Biochemist: Which surface does this minibinder cover on its target, a cupin type-2 domain-containing protein from Planctomycetia?

The target sequence is: MTQSYAEAGEVIDVGPLGDALESTKTTTLVKTDDLEIIRLILKAGKSLPSHTAQGILIIQCLEGRVRFKALGKEHELTTGQLLHLPDKAPHAVECLEPAALLLTIIHSRNPTPPMNEVDEASEESFPASDPPAWTGTKGS

The 67-residue starting binder is: SNIIDAMLKIRKELVKPYKLTPEQRKEALAYLEKFIKEFGINEDSDDNDVNVFKIMLIQFILSIKYR

Folding the sequences together gives this model.
């Protein structure tokens, strides 16, 4: 089962992972010129530093609990809750309970078209092979 | 360790080929250092931590390159 971005019209299952949560890798599910969809897996205690996205951000908690900071406010998001941020809004995330988040980034209509560098970066985001010594659990 | 080596390769592969300006490169390297500290990348990090780092670095580079 080779991992690649979902095609238009292809169904993506983003239902709760349950017991599989801690063994599931963060991955980009959809990448087009106009948008990206990322399933982000975080362990409790992990924090993403403050940063902005290239576009409108929609963040949905699929399971777990996170603290989300943006627009001068803090919110706890848990299963089924979402919010959106305008283009370039700074935001930070702290994982309170092991979580899966669905991030949708709707790219801004910036007049500077991306070079092939963006496509190359996306291609290199995930290793092409699954090295056995690297996968899964630490130390096994 | 293998995780630390993978992170260094990702830094090298993602920052160098994007032809960033010196200021943009400095910002990207500073973000990498900040991410390693705040997210907690160390010898106990796993494959998911590497994936989170890679995706977040790419998103950061895009945000500074296409401001």
């Amino acid at each position: 089962m080779t991992q690649s971005y979902a095609e238009a019209g292809e169904v993506i299952d983003v239902g709760p992972l349950g017991d599989a949560l801690e063994s599931t890798k963060t991955t980009t599910l959809v990448k087009t010129d106009d948008l990206e969809i990322i399933r982000l897996i975080l362990k409790a205690g992990k924090s993403l530093p403050s940063h902005t996205a290239q576009g409108i951000l929609i963040i949905q908690c699929l399971e777990g609990r996170v603290r989300f900071k943006a627009l001068g406010k803090e919110h706890e998001l848990t299963t089924g809750q979402l919010l959106h941020l305008p283009d370039k809004a700074p935001h930070a995330v702290e994982c309170l309970e092991p979580a899966a988040l669905l991030l949708t980034i709707i790219h801004s209509r910036n007049p500077t078209p991306p070079m092939n560098e963006v496509d190359e970066a996306s291609e290199e985001s995930f290793p092409a092979s699954d090295p056995p010594a690297w996968t899964g659990t630490k130390g096994s | 360790s293998n995780i630390i080596d993978a992170m260094l390769k990702i830094r090298k592969e993602l920052v160098k080929p994007y032809k960033l300006t010196p200021e943009q490169r400095k910002e990207a390297l500073a973000y990498l250092e900040k991410f390693i500290k705040e997210f907690g990348i160390n010898e106990d990090s796993d494959d998911n931590d590497v994936n989170v780092f890679k995706i977040m670095l790419i998103q950061f580079i895009l945000s500074i390159k296409y401001r």

Structural biologist: It covers several strands and neighbouring loops. The binder's third helix lies across target T26, I38 and L40, while its second helix meets target K46, L48 and P49. These structures and all binding effects, however plausible, are computed rather than measured. Each variant is compared with the baseline, the best design so far.

Biochemist: Could N48→H cost the binder some of its grip?

Structural biologist: Yes, the predicted grip loosens greatly. In the third helix, N48 rests against target K25 and hydrogen-bonds to target T26 and the backbones of T26 and I41. With histidine, the binder cannot be placed reliably, perhaps because the ring cannot reproduce that bonding geometry.

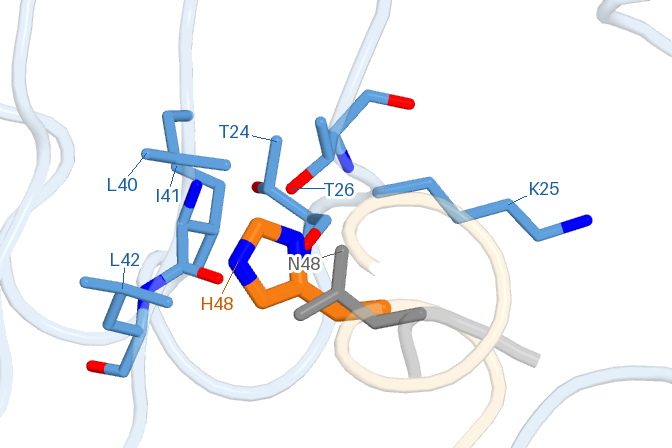
N48→H overlaid on the baseline pose near target K25, T26 and I41, with the old side chain gray, the new one orange and target residues blue. Here and below, any dashes link polar atoms that lie close in one sampled model; the text follows the consensus of the predictions, so the two can differ.

Biochemist: Could F60→Y give the binder a tighter hold?

Structural biologist: No, the modelled hold stays similar. F60, in the third helix, has no stable target contact, and tyrosine only grazes target T52. The binder shifts, losing hydrogen bonds to target K46 but gaining packing elsewhere, which may compensate.

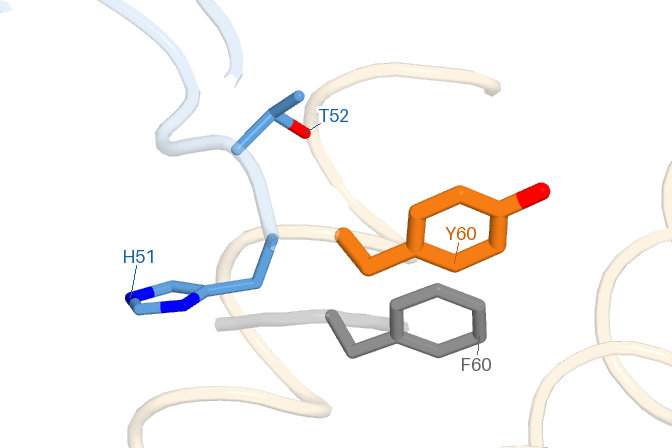
F60→Y beside target H51 and T52.

Biochemist: Hypothetically, would D47→H make binding worse or better?

Structural biologist: Neither, by prediction. D47 begins the third helix and forms a salt bridge with target K25. Histidine loses the bridge but still leans on the lysine, suggesting that this charge pair is dispensable.

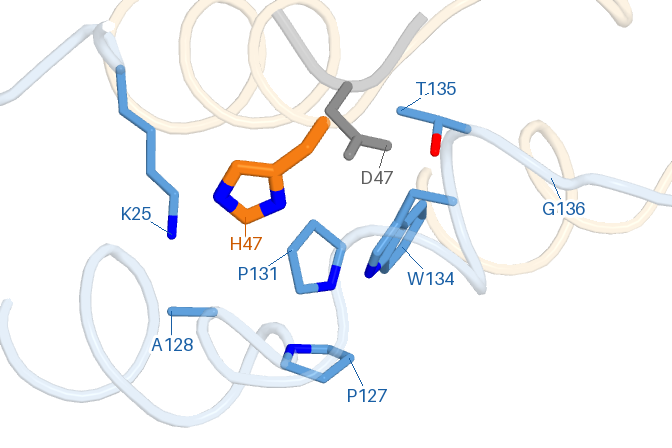
D47→H with target K25 and W134.

Biochemist: Is the F35→M variant worth pursuing?

Structural biologist: Not for binding, which is predicted to stay about the same. F35, in the second helix, touches target L48 and P49, and methionine keeps only P49. Binder V52 gains contact with target L48, so neighbouring hydrophobic groups may make up the difference.

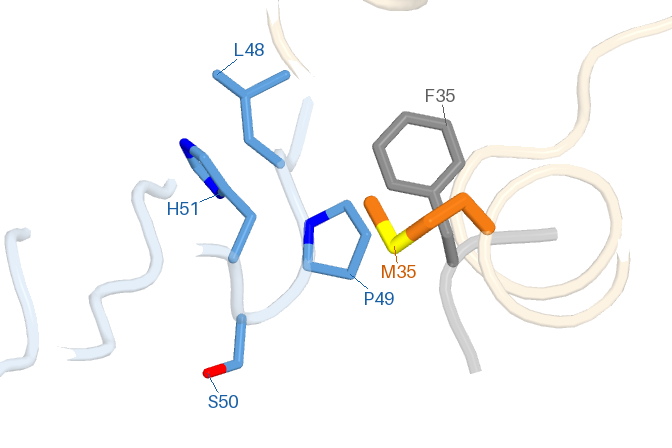
F35→M near target L48 and P49.

Biochemist: Could V52→E loosen the binder's grip?

Structural biologist: Yes, the computed loss is large. V52 sits in the third helix against target T26 and L40, whereas the glutamate variant has no dependable placement. Burying a carboxylate beside leucine probably strips away its water without supplying a charged partner.

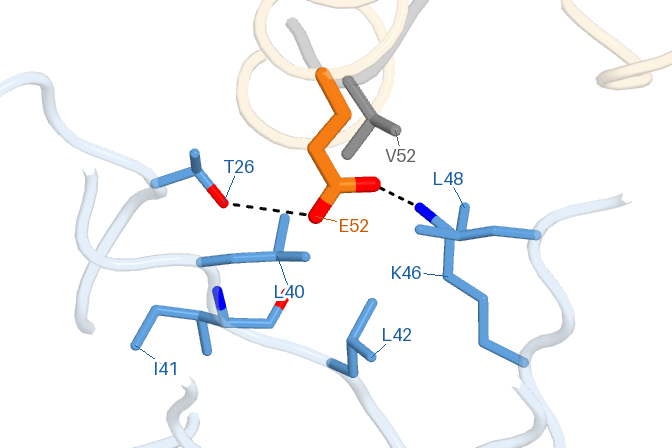
V52→E with target T26, L40 and L42.

Biochemist: Could F60→A tighten the hold?

Structural biologist: No, a similar hold is expected. Neither residue makes lasting contact with the target. Together with the tyrosine variant, this suggests that binder position 60 contributes little to the interface.

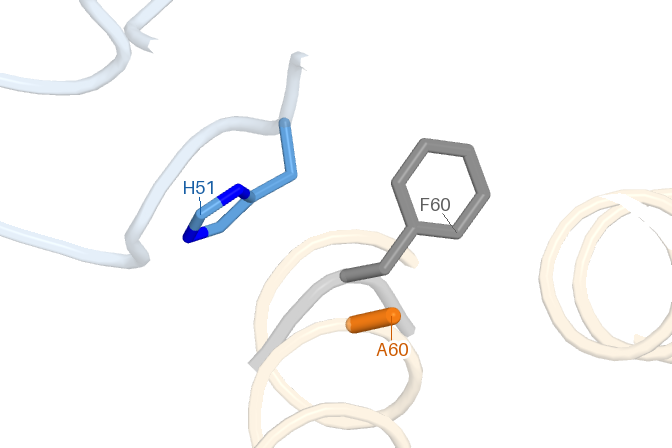
F60→A near target H51.

Biochemist: Would N48→D make this a worse binder or a better one?

Structural biologist: Worse, in the predictions. Aspartate only brushes target T24 and K25, losing asparagine's hydrogen bonds to target T26 and I41. The shapes are similar, but aspartate lacks the amide hydrogens that can bond to a backbone carbonyl, which may matter at this side-chain length.

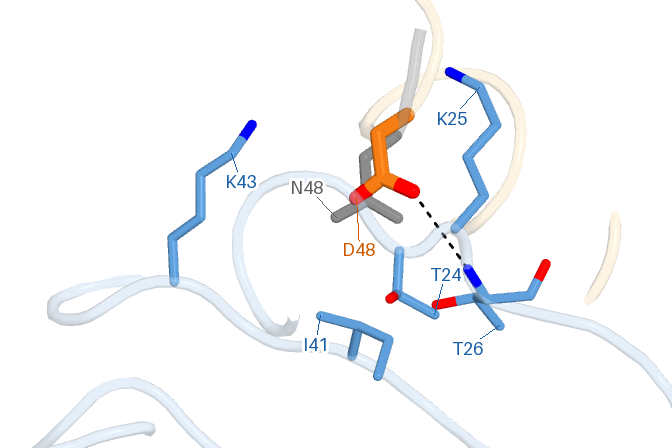
N48→D near target T24, K25, T26 and I41, with the baseline overlaid on the new pose.

Biochemist: Does N48→R merit pursuing for binding?

Structural biologist: No, it is predicted to bind far worse. No trustworthy arrangement emerges to replace asparagine's bonds with target T26 and I41. Arginine can donate hydrogen bonds, but is probably too long and bulky so close to the target backbone.

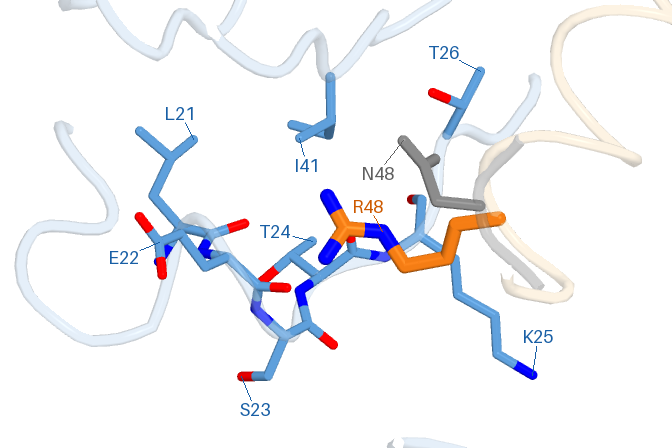
N48→R overlaid on the baseline pose near target K25, T26 and I41.

Biochemist: Could N48→E cost some grip?

Structural biologist: No, the modelled grip stays much as before. Glutamate loses the bond to target I41 but keeps those to target T26, backbone included. Negative charge alone therefore seems not to explain aspartate's result: the extra methylene may let glutamate reach T26. New contacts from binder L62 and S63 could also help. The baseline keeps asparagine.

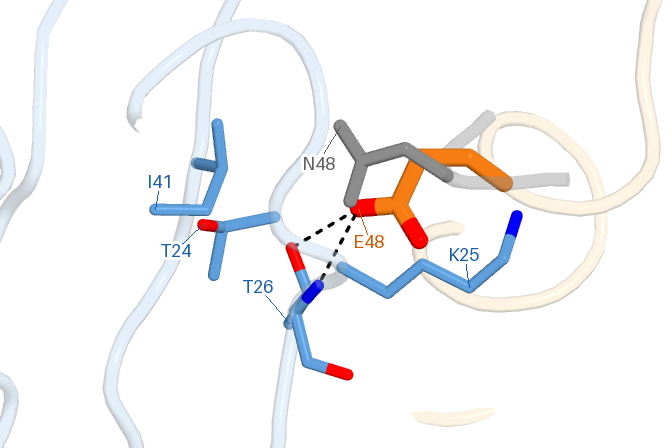
N48→E beside target K25, T26 and I41.

Biochemist: Could I55→D give a firmer hold?

Structural biologist: No, the predicted hold is much looser. I55, in the third helix, nestles against target T26, T27 and I38. With aspartate the binder's position becomes uncertain, plausibly because a short, charged group cannot cover that partly hydrophobic surface.

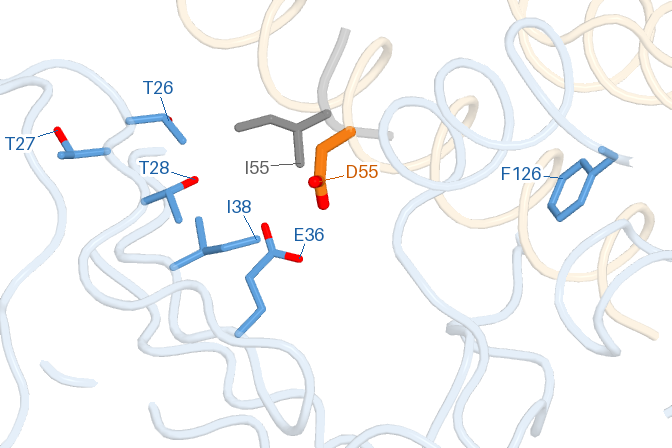
I55→D with target T26, T27 and I38.

Biochemist: Hypothetically, would P17→K worsen binding or improve it?

Structural biologist: It improves predicted binding greatly, and this variant becomes the baseline. P17, in the first helix, scarcely reaches target E117, and lysine finds no steady partner, so the contacts don't explain the gain. Proline lacks the backbone hydrogen needed for regular helical bonding, so replacing it might favor the binder's own fold.

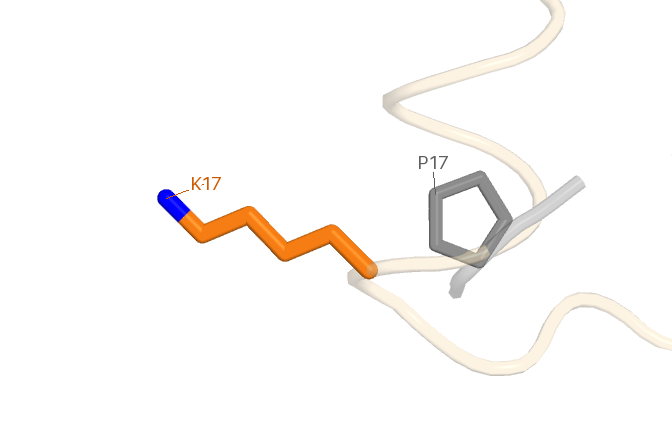
P17→K with the earlier binder overlaid on the new pose and no target residue close enough to draw.

Biochemist: On that baseline, is F39→A worth pursuing?

Structural biologist: No, computed binding is worse. At the end of the second helix, F39 now lies against target L42, K46 and L48, with a backbone hydrogen bond to target S47. Alanine merely skims K46 and S47, and is probably too small to cover this patch.

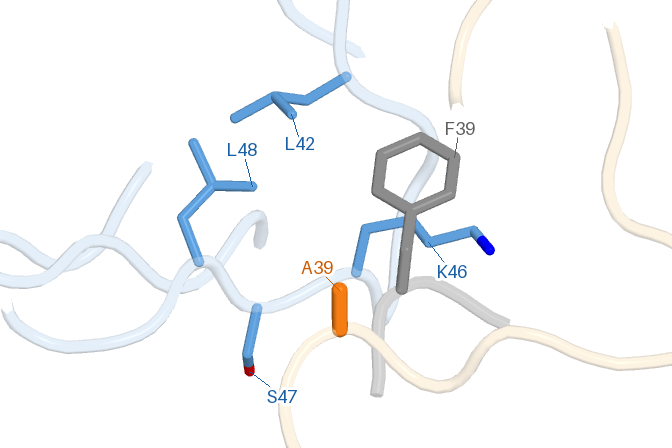
F39→A with target L42, K46, S47 and L48.

Biochemist: Could Y31→Q weaken the grip?

Structural biologist: Yes, the predicted grip weakens sharply. Y31, in the second helix, only lightly touches target P49, and glutamine has no persistent contact. That hardly explains so large a loss. Tyrosine may help position the binder's helices, since the shifted binder also loses interactions elsewhere, including its D49 salt bridge to target K43, while gaining others.

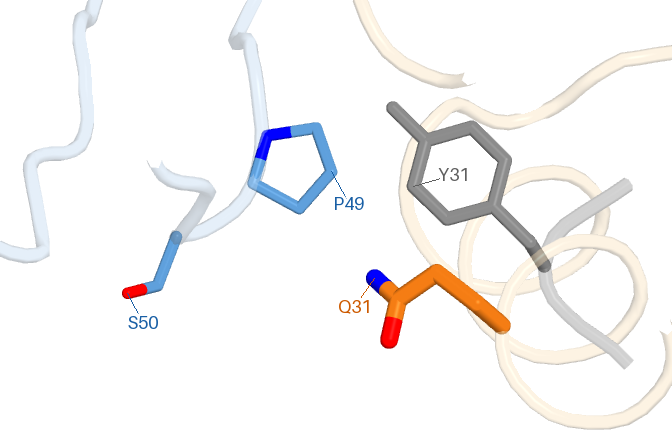
Y31→Q near target P49 and S50.

Biochemist: Could D49→Q strengthen the hold?

Structural biologist: No, a far looser hold is expected. D49, in the third helix, forms a salt bridge with target K43, whereas neutral glutamate just grazes target K46. A negative charge seems valuable beside these lysines.

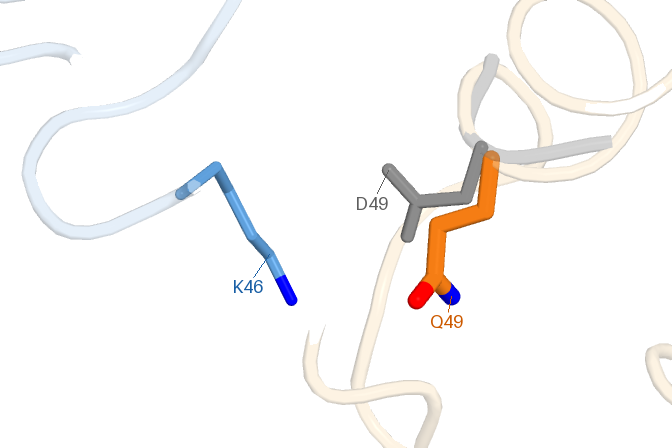
D49→Q near target K46, with the baseline overlaid on the new pose.

Biochemist: Would N51→A leave binding worse or better?

Structural biologist: Better, by prediction, so it joins P17→K in the baseline. N51, in the third helix, touches target T26 and hydrogen-bonds to its backbone. Alanine keeps the packing without the bond, and the binder also loses its salt bridge to target K25 and hydrogen bond to target E36. Those losses don't explain an improvement, but alanine's strong helix preference and lower cost of burial might.

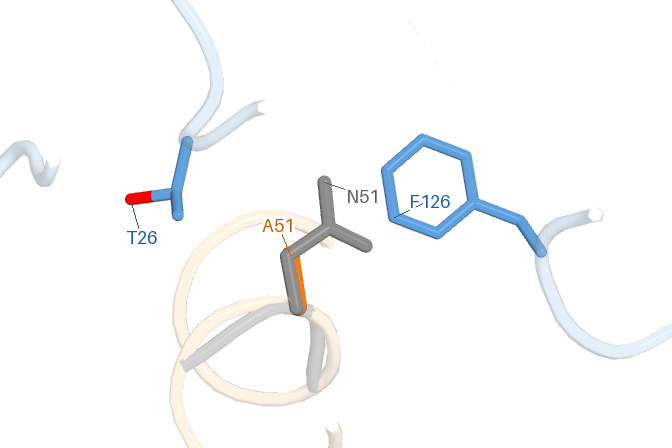
N51→A near target T26 and F126, with the earlier binder overlaid on the new pose.

Biochemist: Is the F39→W variant worth taking further?

Structural biologist: Not for predicted binding, which is essentially unchanged, so phenylalanine stays. In this baseline F39 contacts target K46 and L48. Tryptophan adds target L42 and S47, plus a hydrogen bond from its backbone to K46. Meanwhile binder Q59 leaves target I105, and binder D49 switches from target K43 to K46, possibly offsetting the broader coverage.

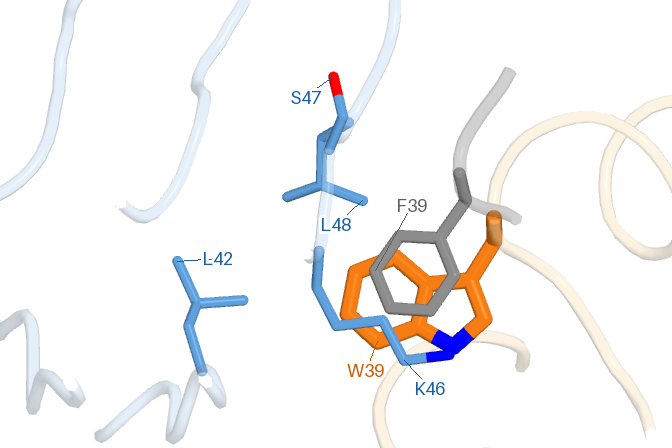
F39→W with target L42, K46, S47 and L48.

Biochemist: Which design comes out best overall?

Structural biologist: P17→K + N51→A, which is predicted to bind far better than the start, with a confidently modelled interface.

Its sequence is: SNIIDAMLKIRKELVKKYKLTPEQRKEALAYLEKFIKEFGINEDSDDNDVAVFKIMLIQFILSIKYR

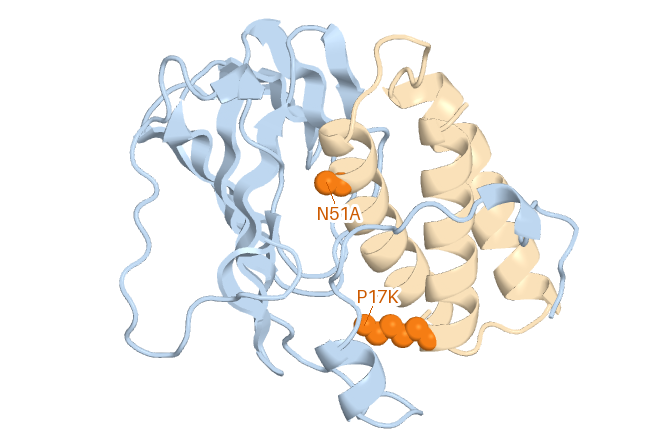
The final complex, with the target pale blue, the binder pale orange and the side chains of P17→K + N51→A as orange spheres.

Biochemist: What does this target want from a binder?

Structural biologist: The predictions favor a helix that lays hydrophobic side chains, binder V52 and I55, over the target's I38, L40 and L42. Beside them, binder position 48 does best hydrogen-bonding to target T26, through asparagine or glutamate, and position 49 with an acid near target K43 and K46. A large aromatic at binder position 39 suits the patch around target L48. Elsewhere in the binder, they prefer alanine to asparagine at 51, lysine to proline at 17 and tyrosine to glutamine at 31, possibly for the sake of its fold.

They argue against acids at binder positions 52 and 55, histidine, arginine or aspartate at 48, glutamine at 49 and alanine at 39. The replacements at 35, 47 and 60 make little predicted difference.